# Designing a minibinder against Immunity protein 8

The target was Immunity protein 8 from Paracoccus.

Target sequence: MRASIKSLDIEGLDDPEAWPEDIEYFAALIVMTIGPDYEDAGEFFSCTVCSPLWFAENVLKTKRLDPSHEDIQHPPKFGRHYLFATRFNEKLIVEAVRHWVTSQEGVDWQDLAVRLSRNLAWEFEDYREYVEAPQ

Starting binder sequence: MEIFTLEAYDKNDEILESFKVPKEEALIVFKHLRKKYGDEKKLKPVKLFQDGKEIAKPYFYLKRLQ

Nothing was measured at the bench; all structures and effects on binding are a model's predictions.

## Trial 1

The run opened with E to A at position 25, in the binder's first helix, where the glutamate only grazed target Y130. Per the model, the swap probably cut affinity sharply, and it was dropped. The variant could not be placed on the target with confidence, a failure that so faint a contact does not explain.

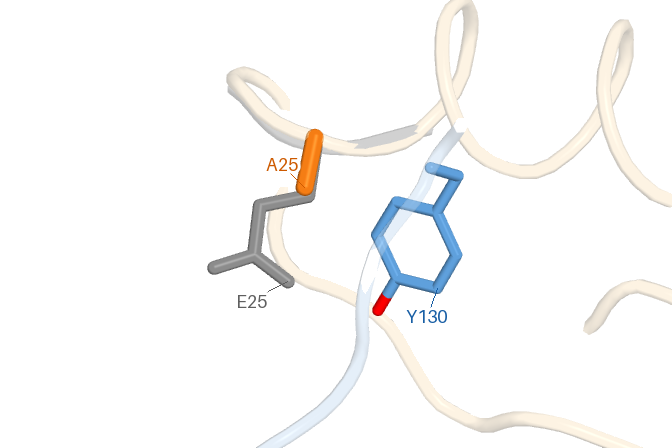
E to A at position 25, laid onto the earlier design's pose near target Y130, with the old side chain gray, the new one orange and target residues blue. Dashes in these pictures mark polar contacts in a single prediction; a bond that most other predictions lack is treated as absent in the text.

## Trial 2

F to L at position 19 replaced a ring on the second strand that rested against target E132. Predicted binding was better, and this variant became the running best. The leucine hardly reached E132, while binder R34 gained packing against target E123. A large aromatic was apparently unnecessary beside that carboxylate.

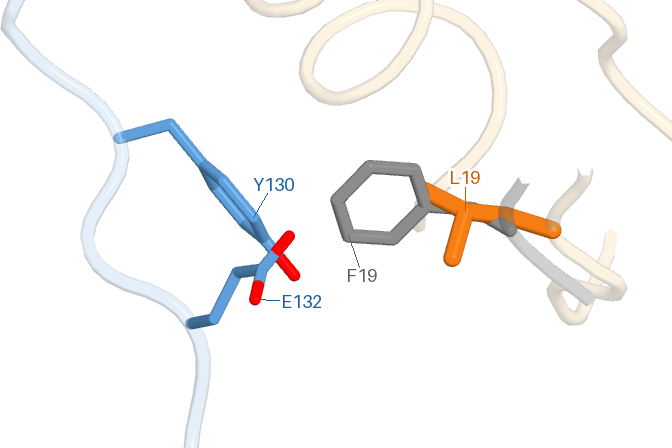
F to L at position 19, with target Y130 and E132.

## Trial 3

I to N at position 28 changed a first-helix residue that lay against target Y127 and Y130. The variant was predicted to outperform the running best and was kept. The asparagine only brushed the tyrosines, but binder K31 now leaned on target E123, and binder R64 hydrogen-bonded to the backbone of target G12 and L13. A smaller, polar residue here may have let the binder settle more favorably elsewhere.

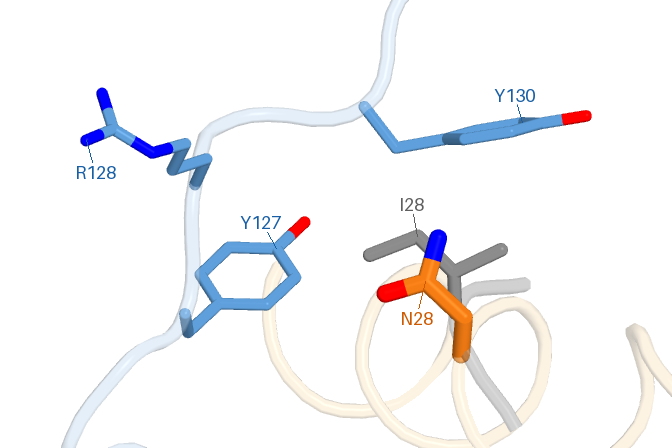
I to N at position 28, with target Y127, R128 and Y130.

## Trial 4

K to R at position 31 altered a first-helix lysine that hydrogen-bonded to the backbone of target E123 and lay along E123, F124 and Y127. Modelled affinity fell, so the lysine stayed. Arginine preserved those contacts and added a salt bridge to target D126. However, binder K57 lost its bridge to target E11, and R64 lost its backbone hydrogen bonds. The bulkier head group may have won a local charge pair by shifting the rest of the binder.

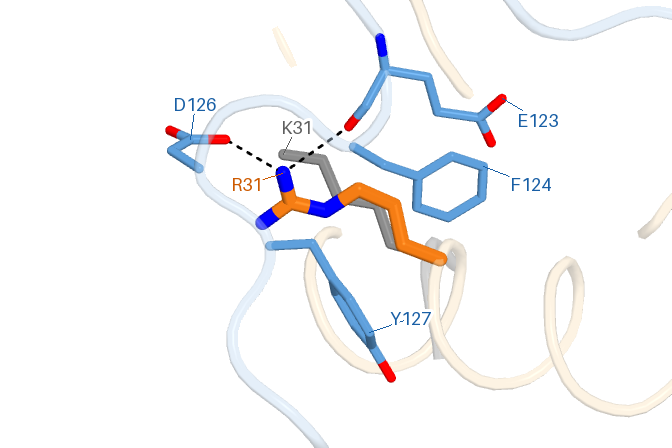
K to R at position 31, with target E123, F124, D126 and Y127.

## Trial 5

Y to L at position 59 removed a second-helix ring that sat against target F44 and E123. Computed binding was far worse, and the swap was discarded. No reliable pose emerged. Leucine is hydrophobic too, but it probably lacked the reach and flat face needed to span those two residues.

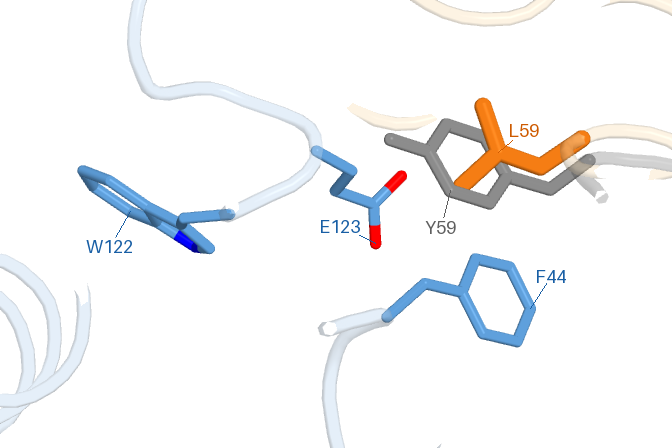
Y to L at position 59, with target F44, W122 and E123.

## Trial 6

This trial paired V to A at position 29, in the first helix, with K to L at position 63, in the second. The valine had skimmed target Y130, and the lysine had skimmed target S46 and A121. The double variant was predicted to do worse than the running best, and neither swap was retained.

Binder A29 settled against Y130, L63 against target L29, and Y59 against target V31. Binder F60 left target F44, F45 and S46 for E11 and L29. That displacement may have been the cost, though this trial could not assign it to either swap.

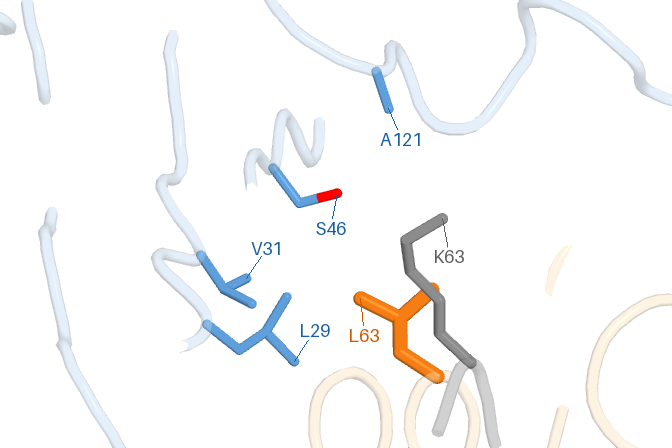
K to L at position 63, with target L29, V31, S46 and A121.

## Trial 7

L to Q at position 43 changed a loop residue that rested on target A41. The model indicated a large loss of affinity, so the leucine remained. Glutamine made only glancing contact with target A41 and G42. Binder N28 gained contacts with target Y127 and R128, and R34 with target F124, but R64 again lost its backbone hydrogen bonds. The leucine may have provided a nonpolar foothold that kept the binder aligned.

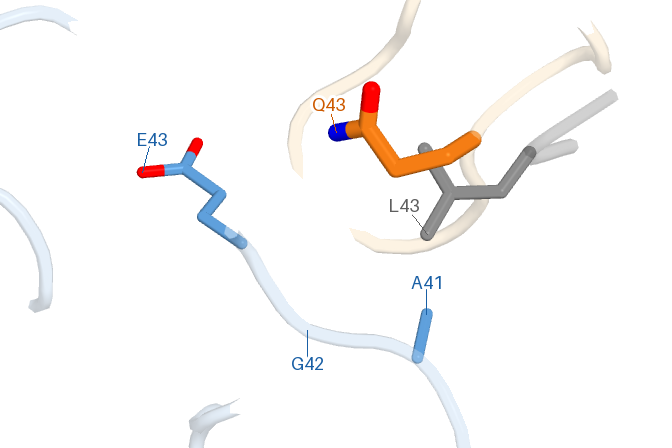
L to Q at position 43, with target A41, G42 and E43.

## Trial 8

V to I at position 29 came together with R to I at position 64. The valine was only just in contact with target Y130. The arginine, on the second helix, formed a salt bridge with target E11, hydrogen-bonded to the G12 and L13 backbone, and lay against D14 and P16.

Predicted binding was far worse, and both swaps were dropped. The model found no dependable pose. Losing the arginine is the likelier cause, since isoleucine offers neither charge nor side-chain hydrogen bonds, but neither swap was tested alone.

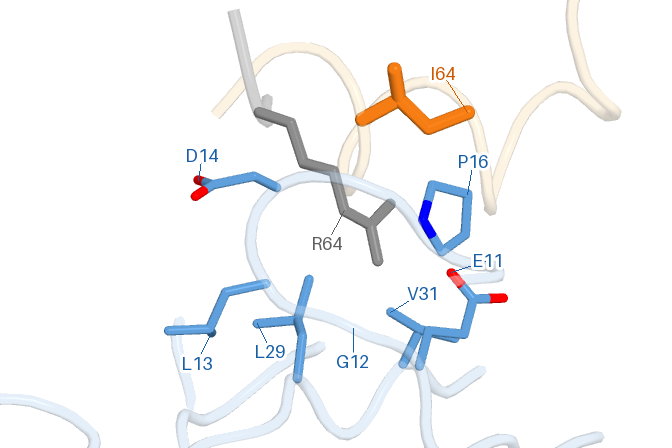
R to I at position 64, laid onto the earlier design's pose, with target E11, G12, L13, D14, P16, L29 and V31.

## Trial 9

K to M at position 35 neutralized a first-helix side chain lying across target F124 and Y127. In the model, the variant fell far short of the running best and was set aside. Methionine covered the same rings, yet distant binder R64 lost its hold on target G12, L13 and P16. The local contacts do not explain this, though a positive charge may matter against so acidic a target.

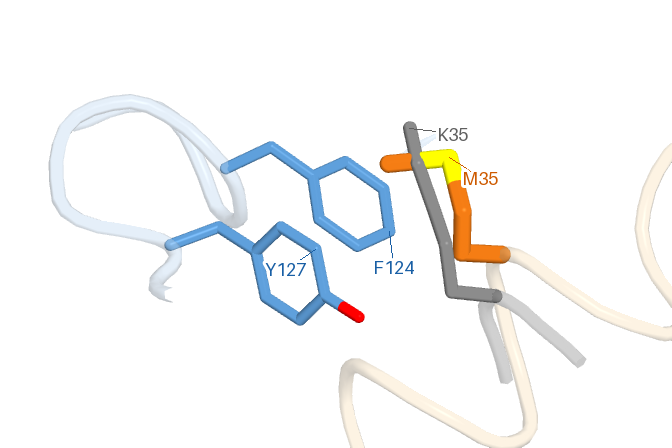
K to M at position 35, with target F124 and Y127.

## Trial 10

P to E at position 45 was combined with F to T at position 60. The proline, on the third strand, had no consistent target contact, while the phenylalanine, on the second helix, covered target V31, F44, F45 and S46. Together the swaps probably raised affinity, according to the model, and both were carried forward.

Binder E45 made no lasting contact either. T60 touched only V31, which binder Y59 now also reached, and binder E17 no longer sat near the like-charged target E132. A smaller residue at 60 may have made room for Y59, or removing proline may have helped the strand; the two effects could not be separated.

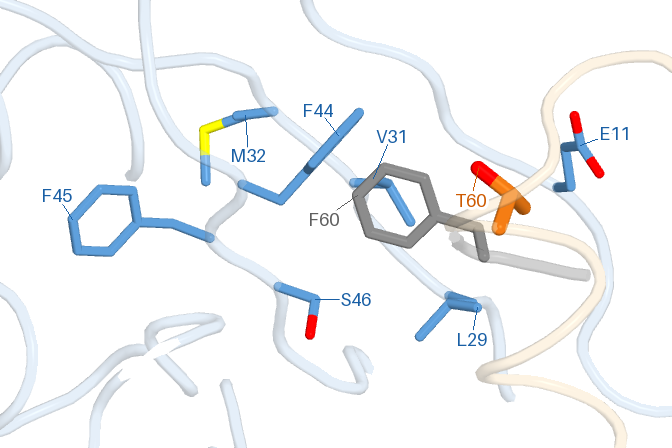
F to T at position 60, with target E11, L29, V31, M32, F44, F45 and S46.

## Trial 11

H to Y at position 32 replaced a first-helix histidine that hydrogen-bonded to target Y127 and rested on Y130. Predicted binding was essentially unaffected, so the histidine stayed. The tyrosine merely brushed Y127, which suggests that the histidine's contacts contributed little.

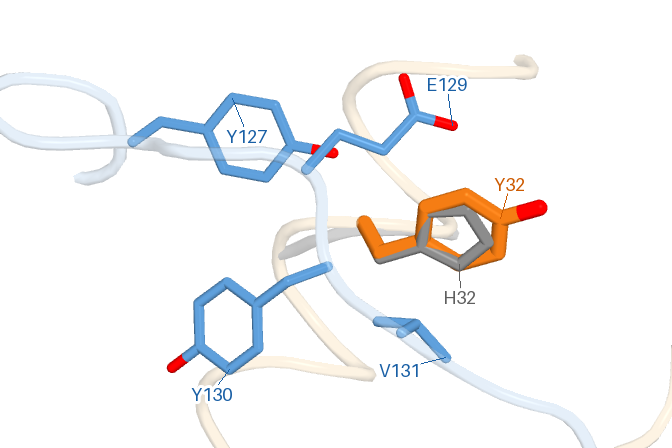
H to Y at position 32, with target Y127, E129, Y130 and V131.

## Trial 12

E to I at position 25 revisited the first-helix glutamate, which by now had no persistent target contact. The variant was computed to perform far worse than the running best and was not kept. As with alanine, no trustworthy pose was found. Interface contacts explain neither result; the glutamate may instead support the binder's own fold.

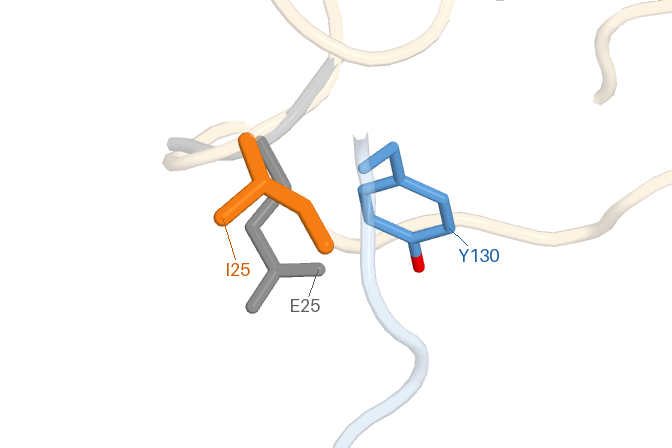
E to I at position 25, laid onto the earlier design's pose, with target Y130.

## Trial 13

V to I at position 46 accompanied T to H at position 60. The third-strand valine had no regular target contact, and the threonine sat on target V31. The model pointed to much lower affinity, and neither swap survived.

Binder I46 stayed off the interface. H60 hydrogen-bonded to target D9 and lay against D9, E11 and V31, while binder K63 met target L29. But R64 lost target G12, L13 and P16, and binder E17 returned to the vicinity of target E132. A ring at 60 may have crowded the site, although the swap at 46 could also have contributed.

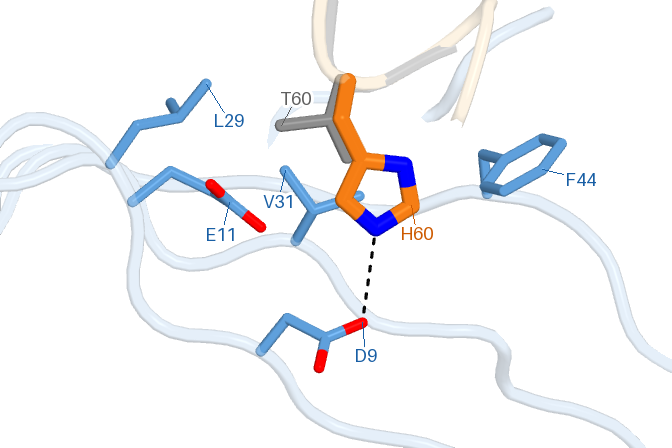
T to H at position 60, with target D9, E11, L29, V31 and F44.

## Trial 14

Y to R at position 59 replaced the tyrosine that now spanned target V31, F44 and E123. Modelled binding was far worse, so the tyrosine was retained. Arginine held only F44, binder T60 slipped off V31, and K31 lost its packing on E123. Binder K41 gained a salt bridge to target E39, but binder E17 and D39 came near the like charges of target E132 and E43. With leucine also faring poorly, this site appeared to need the aromatic ring.

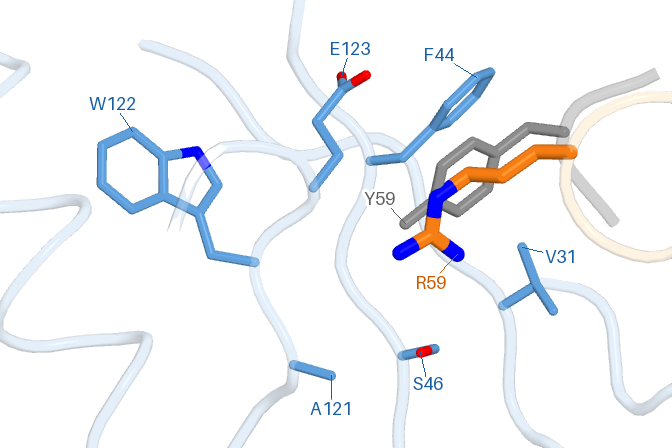
Y to R at position 59, with target V31, F44, S46, A121, W122 and E123.

## Trial 15

K to L at position 63 returned on its own, replacing a lysine in faint contact with target L29, S46 and A121. The variant was predicted to beat the running best and took its place. The leucine lightly touched target V31 and S46, binder R64 gained packing on target L29, and K41 formed a salt bridge with target E39. A nonpolar residue probably suited this largely uncharged patch better than lysine.

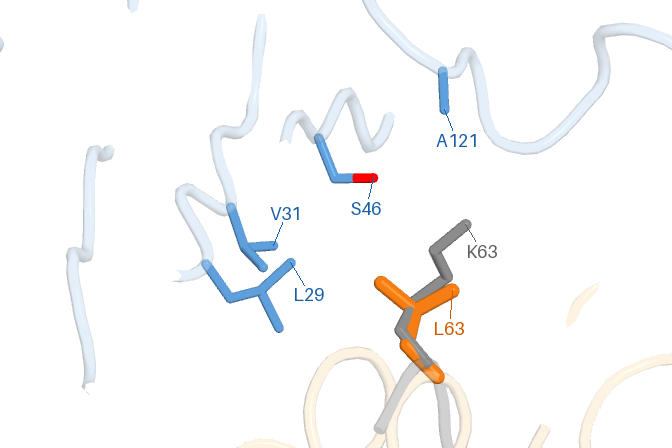
K to L at position 63, with target L29, V31, S46 and A121.

## Trial 16

V to A at position 29 shortened a side chain now resting on target Y130. Per the model, affinity probably did not change, and the valine stayed. Alanine still reached Y130, so the extra bulk seemed dispensable. This variant contained both swaps from trial 6, suggesting that their earlier penalty depended on the background, perhaps on the bulky binder F60.

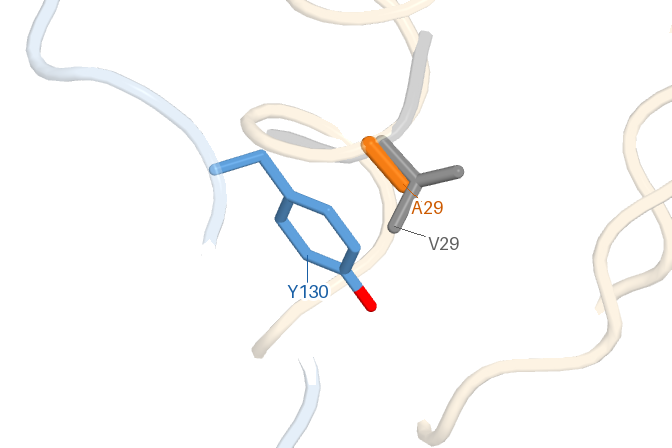
V to A at position 29, with target Y130.

## The final design

The best design came from trial 15. It carried F to L at position 19, I to N at position 28, P to E at position 45, F to T at position 60 and K to L at position 63. It was predicted to bind far better than the starting design, with a confidently modelled interface.

Final binder sequence: MEIFTLEAYDKNDEILESLKVPKEEALNVFKHLRKKYGDEKKLKEVKLFQDGKEIAKPYTYLLRLQ

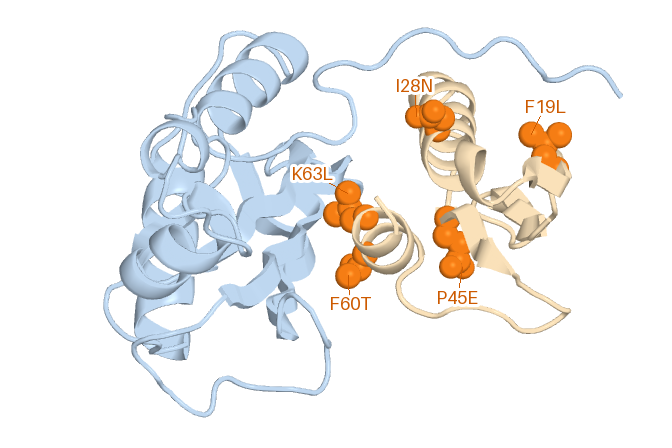
The whole final complex, with the target pale blue, the binder pale orange and side chains that differ from the start as orange spheres.

## What this target wants

The predictions favored an aromatic residue at binder position 59, spanning target V31, F44 and E123, with binder F30 also resting on F44. Around this core they favored long, basic side chains. Binder K31 and R34 engaged target E123, K35 covered F124 and Y127, K41 paired with E39, and K57 paired with D9 and E11. Binder R64 bridged to target E11 and gripped the G12 and L13 backbone, a grip that several poorer variants lost even while adding contacts elsewhere.

The model also preferred leucine at binder positions 19, 43 and 63, asparagine at 28 and, as a pair, glutamate at 45 with threonine at 60. Position 29 could accept alanine, and position 32 tyrosine. The predictions argued against nonpolar replacements for E25 or K35, arginine at 31, losing the ring at 59, and any new contact bought by dislodging R64.